Client: What is the target, and where is its site?

Consultant: It is a GNAT family N-acetyltransferase from Paenibacillaceae. The site is a mostly helical surface of aromatic side chains and methionines, with charged residues around them. All structures here are computed, and each effect on binding is a model's judgement of the interface rather than a measurement.

Client: The target sequence is: MLETRIAKIEDEYFTYEVYASTRNAEVSAWGWEENDRNAFLSMQWMMQRNSYLLQFPDAENLIVTYEGLKAGRLMIRRTPQKIQVIDISLLPPFRNRGIGSSLLKKLQNEALMKGQVIELHVTLHSPARNLYERLGFQLQESSDLYWKMAWLPMQVNDSERRSGNE

The starting minibinder is: MFFIFFDLKFLNPDKSPREQFRKKLKSVISDEEIEELARKFGGLTPEEIIDLLERLFERFIEWYRQ

Predicted complex (target, then binder):
């Protein structure tokens, strides 16, 4: 059973744990001293948390559960025009089980019904980019640090909207 | 390399990563939070932890852009 629930204050350490787990492979490759790695990760987590609170005060901050276990985090913001996927991340045991795809497909069904776009940002080297492309997300903007991608619901004149949808 | 970090949009490639990071850090993280990090990671002063984080960010960006 794949479900989501609103994050509570007691989930704060879990959400840091999910964040840190998305960094473990990169951090191991850096060759940094343990104290340096932990200081950097703690700072990055604080920056992300505080930035999201400032930029998206109306966002839904959700815990993803799978078969009754806390599996990951989903943070989304809805407006009449769009769904913004601010963060979607899973602990390692829950990756590569179709959970991320299932979460995104549910959002795509909602967005299709409402005529909304779905937007997200992804780092250049994230394996999640391949998933987004397979689900029909398209590159909107790029830099040397990240890609902005969007999914457009199928409607008449989608190609015109896609070129002007930034 | 696998993090979605909306705030990386603040980086201008024509400018120093350390200076841009310091400005961003100060805009998002309070003085009290800096002091907390300084205590947690070896009893550094606020200036020492900020300098450490700036150097680590610079190394991260160099690695990330390879």
């Amino acid at each position: 059973m794949l479900e989501t629930r609103i994050a509570k204050i007691e989930d704060e350490y879990f959400t840091y744990e999910v964040y840190a787990s998305t960094r473990n492979a990169e951090v191991s490759a850096w060759g940094w001293e343990e104290n340096d790695r932990n200081a950097f990760l703690s700072m990055q987590w604080m920056m992300q948390r505080n930035s999201y609170l400032l930029q998206f005060p109306d966002a839904e901050n959700l815990i993803v559960t799978y078969e009754g276990l806390k599996a990951g985090r989903l943070m989304i913001r809805r407006t009449p025009q769009k769904i913004q996927v601010i963060d979607i991340s899973l602990l390692p045991p829950f990756r590569n089980r179709g959970i991320g795809s299932s979460l995104l497909k549910k959002l795509q069904n909602e967005a299709l019904m409402k005529g909304q776009v779905i937007e997200l940002h992804v780092t250049l080297h994230s394996p999640a980019r391949n998933l987004y492309e397979r689900l029909g997300f398209q590159l909107q903007e790029s830099s040397d640090l990240y890609w902005k991608m969007a999914w457009l619901p199928m409607q008449v004149n989608d190609s015109e909207r896609r070129s002007g949808n930034e | 390399m696998f993090f979605i970090f909306f705030d990386l949009k603040f980086l201008n490639p024509d400018k120093s990563p350390r200076e841009q990071f310091r400005k961003k850090l100060k805009s998002v993280i309070s003085d009290e939070e800096i002091e907390e990090l300084a205590r947690k990671f070896g009893g550094l002063t606020p200036e020492e932890i900020i300098d450490l984080l700036e150097r680590l960010f610079e190394r991260f960006i160099e690695w990330y852009r390879q």

Each candidate makes replacements in the baseline, the best binder so far. What do phenylalanine 6 to threonine and phenylalanine 41 to tryptophan do to binding?

Consultant: They are predicted to weaken it. Binder loop position 6 trades target His121 for Tyr52, while the bulkier Trp41 reaches target Asn35 but leaves Ser42. Either could be responsible.

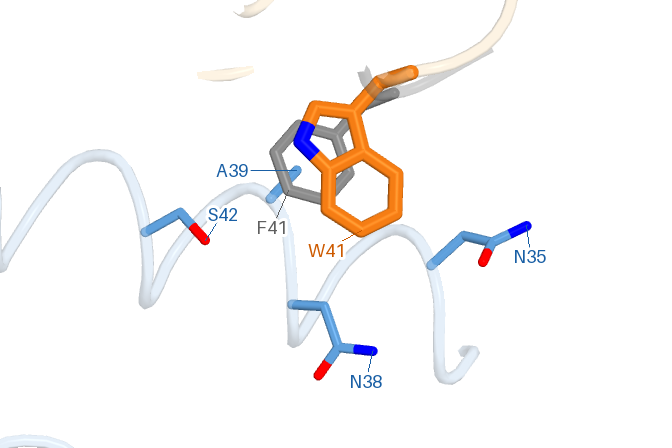
Phenylalanine 41 to tryptophan near target Asn35 and Ser42, with the old side chain gray, the new orange and target residues blue. Each close-up shows one of several predicted models, with close polar atoms joined by dashes; the description keeps to bonds found in a majority of the models.

Client: How do phenylalanine 5 to tryptophan, leucine 37 to tyrosine and glutamine 66 to glycine affect complex formation?

Consultant: They are predicted to leave it unaffected. In the binder's second helix, Tyr37 keeps target Met43 and Met46 and adds a hydrogen bond to the Ala39 backbone. Trp5 moves from target Met47 to His121, and position 66 stays free. The baseline stands.

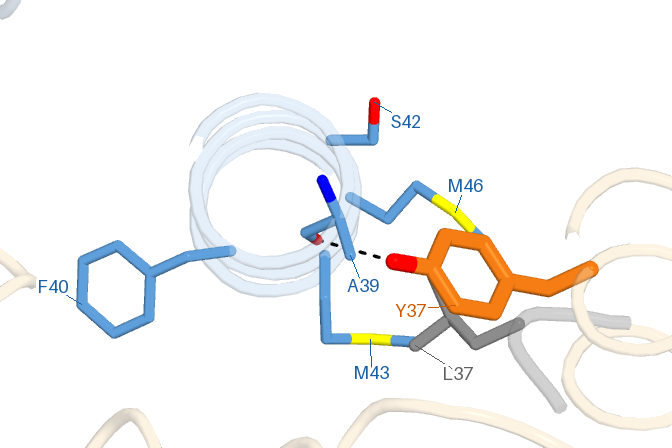
Leucine 37 to tyrosine beside target Ala39, Met43 and Met46.

Client: Does binding rise after leucine 52 to tyrosine?

Consultant: Yes, it is predicted to rise, making this the baseline. The leucine, in the binder's third helix, only grazes target Asp36. As the pose shifts, tyrosine lies against Asp36 and Ala39 and hydrogen-bonds to the aspartate. Its longer reach and hydroxyl probably suit this acidic spot.

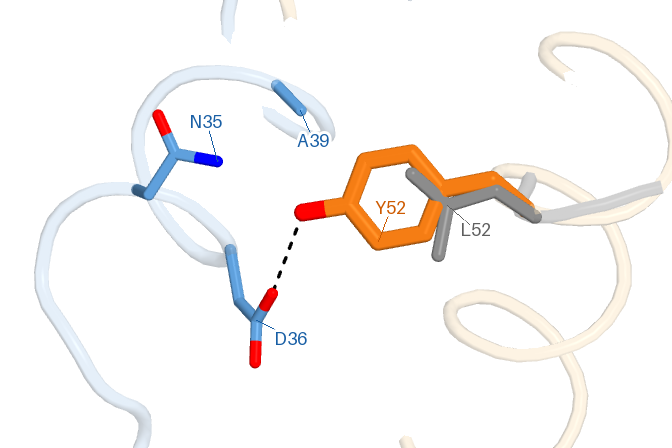
Leucine 52 to tyrosine near target Asp36 and Ala39, with the old binder laid onto the new pose.

Client: What do phenylalanine 5 to proline and glutamate 33 to aspartate do?

Consultant: They strengthen predicted binding, and both carry forward. The shorter Asp33, in the second helix, keeps the salt bridge to target Arg49 and hydrogen bond to Asn50, and now meets Met46. Position 5 has no steady contact in either form. Proline may stiffen that loop, but the contributions cannot be separated.

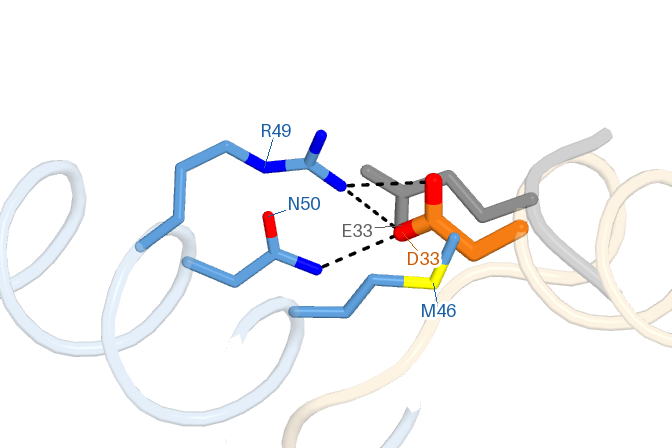
Glutamate 33 to aspartate with target Met46, Arg49 and Asn50.

Client: Predict the effect of leucine 37 to tryptophan on complex formation.

Consultant: It is predicted to be disfavoured. Trp37 gains target Ala39 but loses Met46, the pose shifts, and binder Asp33 parts from target Arg49 and Asn50. The double ring may be too bulky where tyrosine seems tolerated.

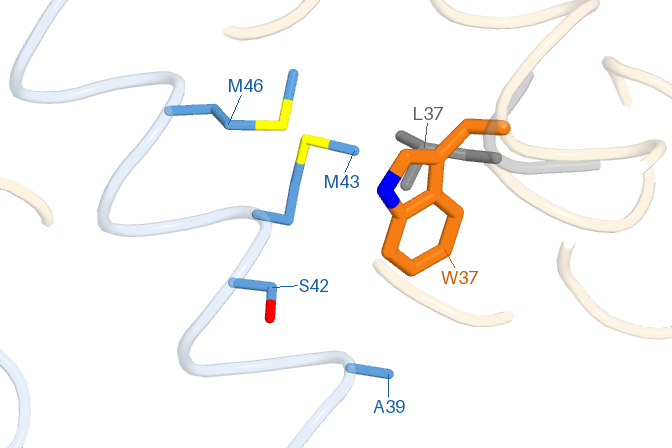
Leucine 37 to tryptophan near target Ala39, Met43 and Met46, with the old binder laid onto the new pose.

Client: Does binding rise with phenylalanine 21 to lysine, tyrosine 52 to histidine and phenylalanine 60 to histidine?

Consultant: No, predicted binding falls sharply, and the binder cannot be placed reliably. In the baseline, Phe21 covers target Met43, Tyr52 bonds to target Asp36, and Phe60 nestles against target Trp30, Trp32 and Phe40. More polar side chains plausibly undermine that fit, though no single replacement can be blamed.

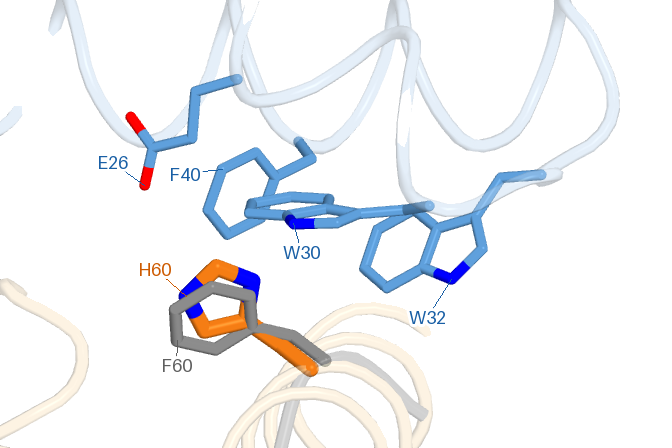
Phenylalanine 60 to histidine with target Trp30, Trp32 and Phe40.

Client: What does isoleucine 4 to phenylalanine do to binding?

Consultant: Nothing notable; predicted binding holds steady, so the baseline stays. Neither side chain at this loop position has a lasting target contact, though neighbouring Pro5 now touches target Met47.

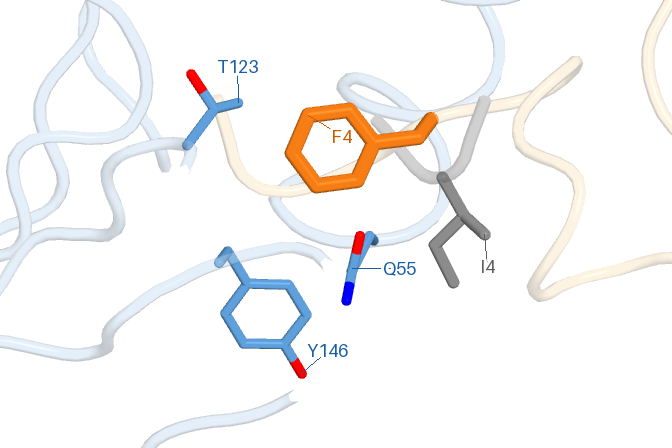
Isoleucine 4 to phenylalanine with target Gln55, Thr123 and Tyr146.

Client: How does phenylalanine 2 to methionine affect complex formation?

Consultant: It is predicted to make little difference and is not kept. Position 2 exchanges target Tyr52 and His121 for Thr123, while binder Met1 forms a backbone hydrogen bond with target Ile86. This end seems to have comparable alternative resting places.

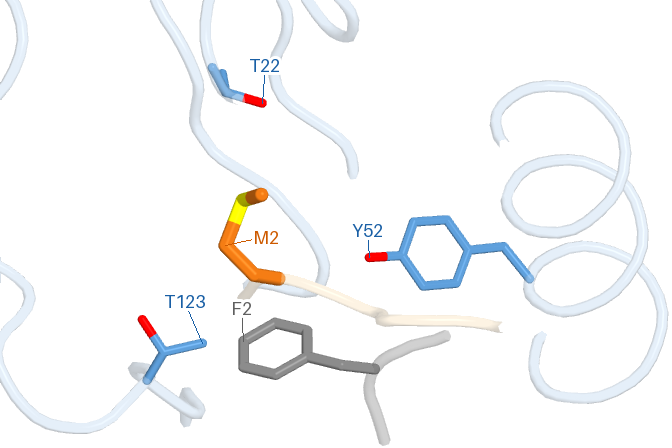
Phenylalanine 2 to methionine near target Tyr52 and Thr123, with the old binder laid onto the new pose.

Client: Does binding rise after leucine 53 to phenylalanine and arginine 59 to isoleucine?

Consultant: No, it is predicted to fall steeply. Both sit in the third helix. Phe53 retains target Ala39 and Met43, and Ile59 retains Trp32, but it cannot form arginine's salt bridge with target Asp36. The pose shifts and binder Asp33 loses its polar partners too. Lost charge pairing and crowding are both plausible causes.

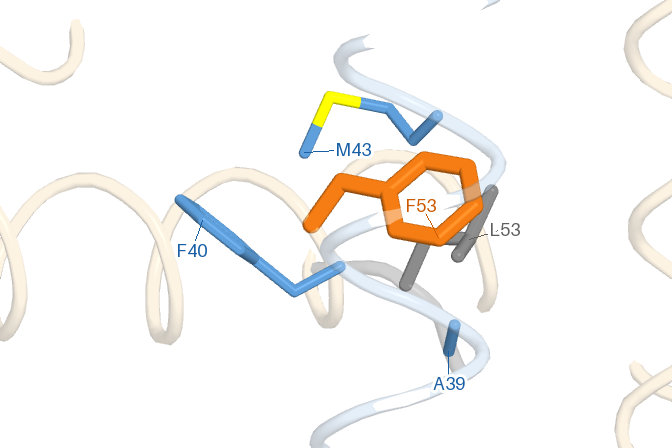
Leucine 53 to phenylalanine beside target Ala39, Phe40 and Met43.

Client: What do phenylalanine 3 to arginine and glutamate 36 to lysine do?

Consultant: They weaken predicted binding. Position 3, previously free, gains bonds to target Thr22 and Glu26 but approaches the likewise positive Arg23. In the second helix, Lys36 loses target Met46, and the shifted pose separates binder Leu25 from target Met43. Repulsion and lost packing may outweigh the new bonds.

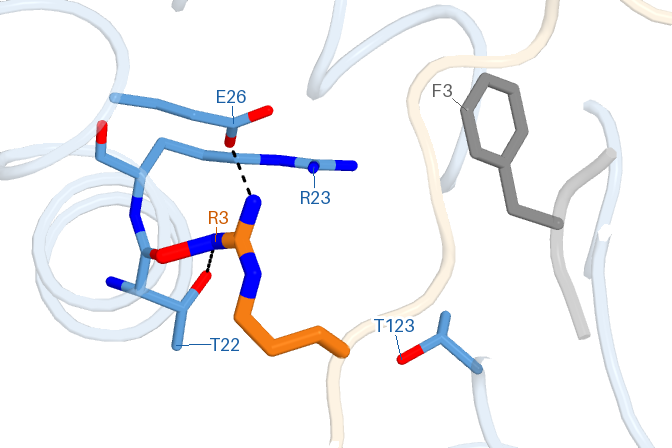
Phenylalanine 3 to arginine near target Thr22, Arg23 and Glu26, with the old binder laid onto the new pose.

Client: Predict complex formation with leucine 37 to isoleucine and phenylalanine 57 to isoleucine.

Consultant: It is predicted to be strongly disfavoured. Ile37 keeps target Met46 but loses Ser42 and Met43. Ile57, in the third helix, keeps target Phe40 and adds Met43, yet offers no aromatic ring. Isoleucine branches near the backbone, which may spoil the helical fit at either position.

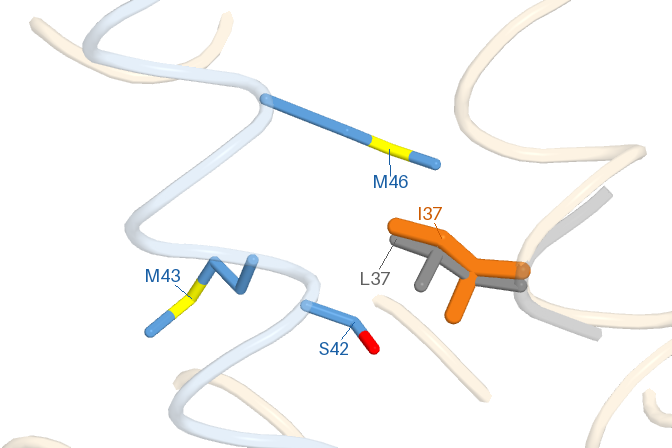
Leucine 37 to isoleucine with target Ser42, Met43 and Met46.

Client: Does binding rise after lysine 9 to arginine, phenylalanine 41 to tyrosine and arginine 59 to isoleucine?

Consultant: No, it is predicted to fall. Arg9 leaves the edge of target Leu145 to pair with Glu26, close to positive Arg23. Tyr41 adds hydrogen bonds to target Ser42 and the Asn38 backbone. These gains may only partly offset position 59 losing its salt bridge to target Asp36.

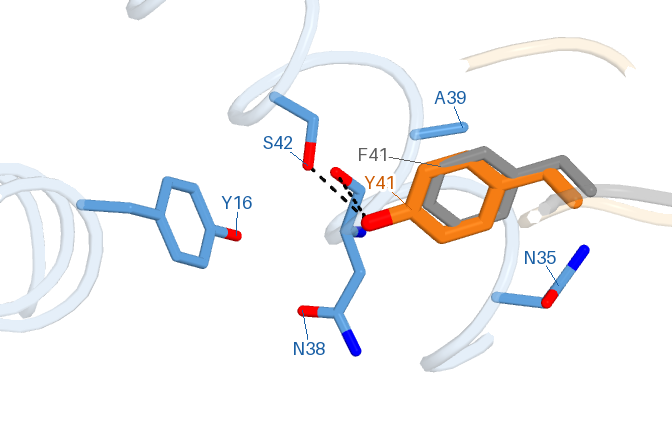
Phenylalanine 41 to tyrosine beside target Asn38, Ala39 and Ser42.

Client: What do methionine 1 to lysine, phenylalanine 6 to valine and tryptophan 63 to phenylalanine do?

Consultant: Predicted binding holds steady, leaving the baseline unchanged. Lys1 meets target His121 through the backbone, and Val6 keeps target Met47 while adding a backbone bond to Gln44. Phe63 still covers target Ala29 and Trp30, but loses Glu26 and tryptophan's hydrogen bond to Ala29. Gains and losses may cancel.

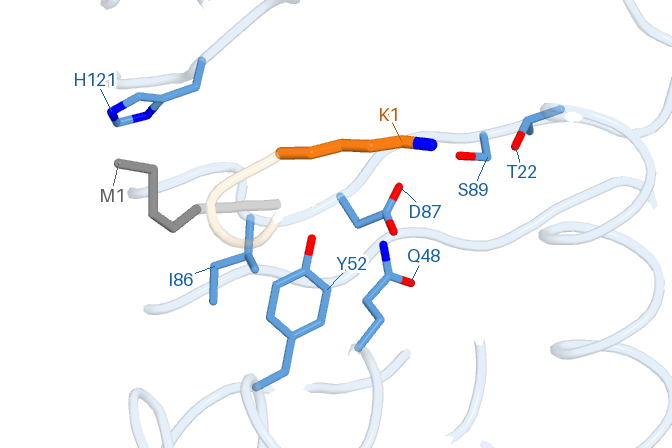
Methionine 1 to lysine near target Tyr52 and His121, with the old binder laid onto the new pose.

Client: How do methionine 1 to aspartate, phenylalanine 2 to asparagine and phenylalanine 3 to methionine affect complex formation?

Consultant: It is predicted to be disfavoured. Asp1 pairs with target Arg95, Asn2 bonds to Ser89, and Met3 settles on the strands around Ile86 and His121. However, the pose shifts and binder Leu25 leaves target Met43. Attaching the tail here may compromise the helical interface.

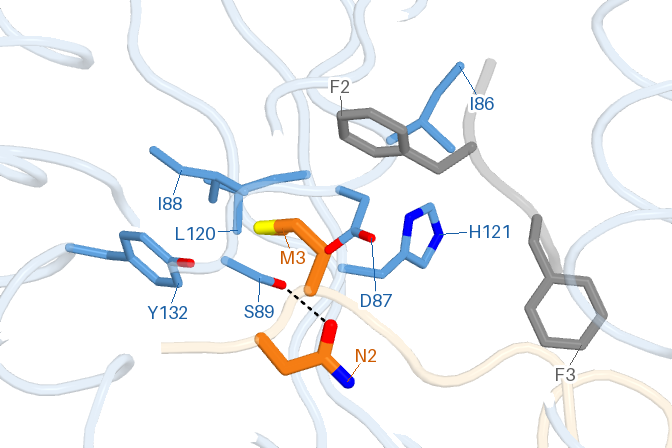
Phenylalanine 3 to methionine and phenylalanine 2 to asparagine near target Ile86, Ser89 and His121, with the old binder laid onto the new pose.

Client: Does binding rise with glutamate 36 to isoleucine and arginine 59 to phenylalanine?

Consultant: No, predicted binding drops substantially. Ile36 only brushes target Met46. Phe59 reaches target Trp30 as well as Trp32 but forfeits the Asp36 salt bridge, and in the shifted pose binder Phe60 loses Trp32. An extra ring seems a poor substitute for the charge, though position 36 may contribute.

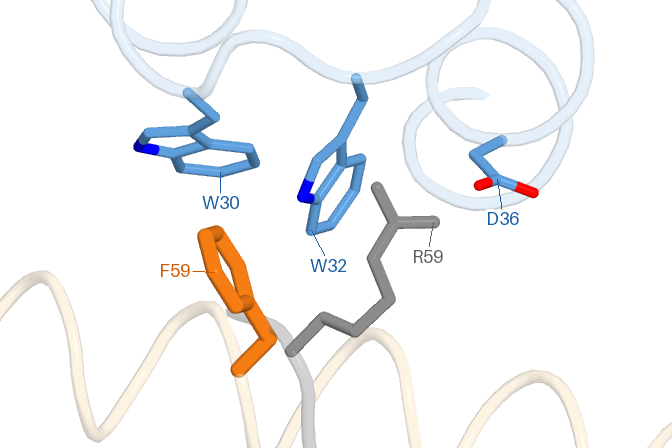
Arginine 59 to phenylalanine with target Trp30, Trp32 and Asp36.

Client: What does arginine 59 to leucine do?

Consultant: It greatly weakens predicted binding. Leucine still touches target Trp32, but the salt bridge to Asp36 disappears. This lone replacement points to the charge as important, consistent with the losses whenever isoleucine or phenylalanine sits here.

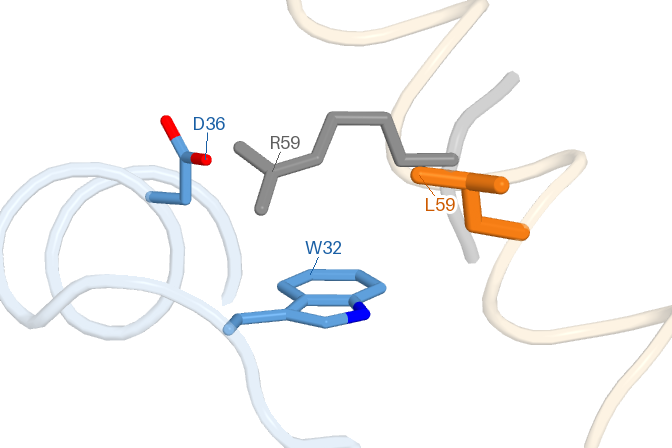
Arginine 59 to leucine beside target Trp32 and Asp36.

Client: Predict complex formation with phenylalanine 2 to methionine, phenylalanine 3 to isoleucine and aspartate 33 to histidine.

Consultant: It is predicted to be disfavoured. In a shifted pose, Met2 moves to target Ile88, Ala128 and Tyr132, and Ile3 finds Thr22. His33 keeps target Met46 but loses the Arg49 salt bridge and Asn50 hydrogen bond. Removing the acid is a likely cause, although it is not isolated.

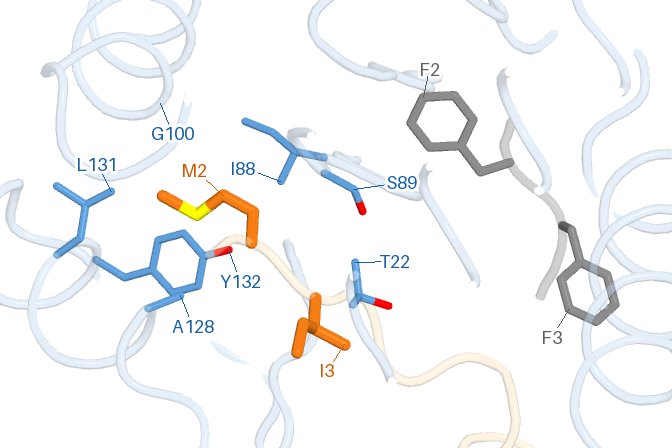
Phenylalanine 2 to methionine and phenylalanine 3 to isoleucine near target Thr22, Ile88 and Tyr132, with the old binder laid onto the new pose.

Client: Does binding rise after isoleucine 4 to phenylalanine, isoleucine 29 to leucine and phenylalanine 60 to tyrosine?

Consultant: Yes, it is predicted to rise, and all carry forward. Tyr60 preserves the contacts with target Trp30, Trp32 and Phe40, while its hydroxyl bonds to Glu26. Leu29 keeps target Met46 and Met47, and Phe4, neutral on its own earlier, just skims target Tyr52. The new hydrogen bond is an attractive explanation, but these replacements come together.

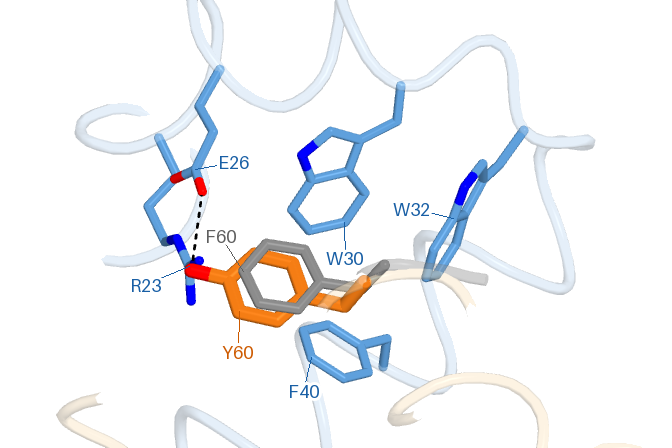
Phenylalanine 60 to tyrosine with target Glu26, Trp30, Trp32 and Phe40.

Client: Which design is best overall?

Consultant: That candidate, whose predicted binding is far better than the start's, with a confidently modelled interface. It carries Phe4, Pro5, Leu29, Asp33, Tyr52 and Tyr60.

Its sequence is: MFFFPFDLKFLNPDKSPREQFRKKLKSVLSDEDIEELARKFGGLTPEEIIDYLERLFERYIEWYRQ

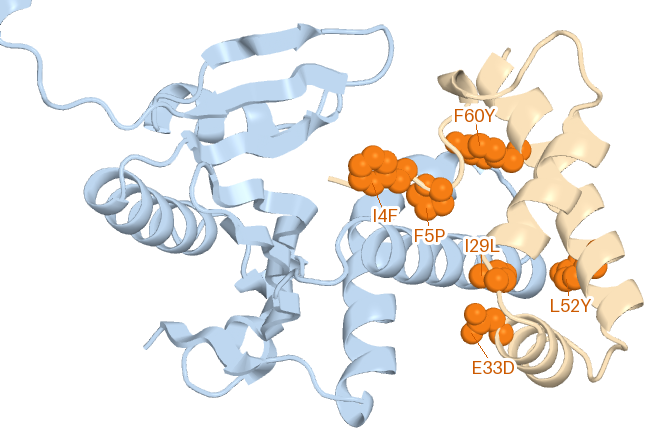
The final complex, with the target pale blue, the binder pale orange and side chains differing from the start as orange spheres.

Client: What does this target want from a binder?

Consultant: The predictions favour nonpolar contact edged with matched polar groups. Binder Phe21, Leu25, Val28, Leu29, Leu37 and Leu53 cover the target's Met43, Met46 and Met47 patch. Binder Leu56, Phe57, Tyr60 and Trp63 cover its Trp30, Trp32 and Phe40 cluster.

Around these, the predictions favour arginine at binder position 59 and tyrosine at 52, both engaging target Asp36. They also favour an acid at 33 for target Arg49 and Asn50, and probably tyrosine at 60 for target Glu26.

Avoid nonpolar replacements at 59 and tryptophan at 37. Treat isoleucine at 37 and 57, and positive charges near target Arg23, with caution. New contacts from the binder's N-terminal tail are not predicted to pay off when the helices lose their own.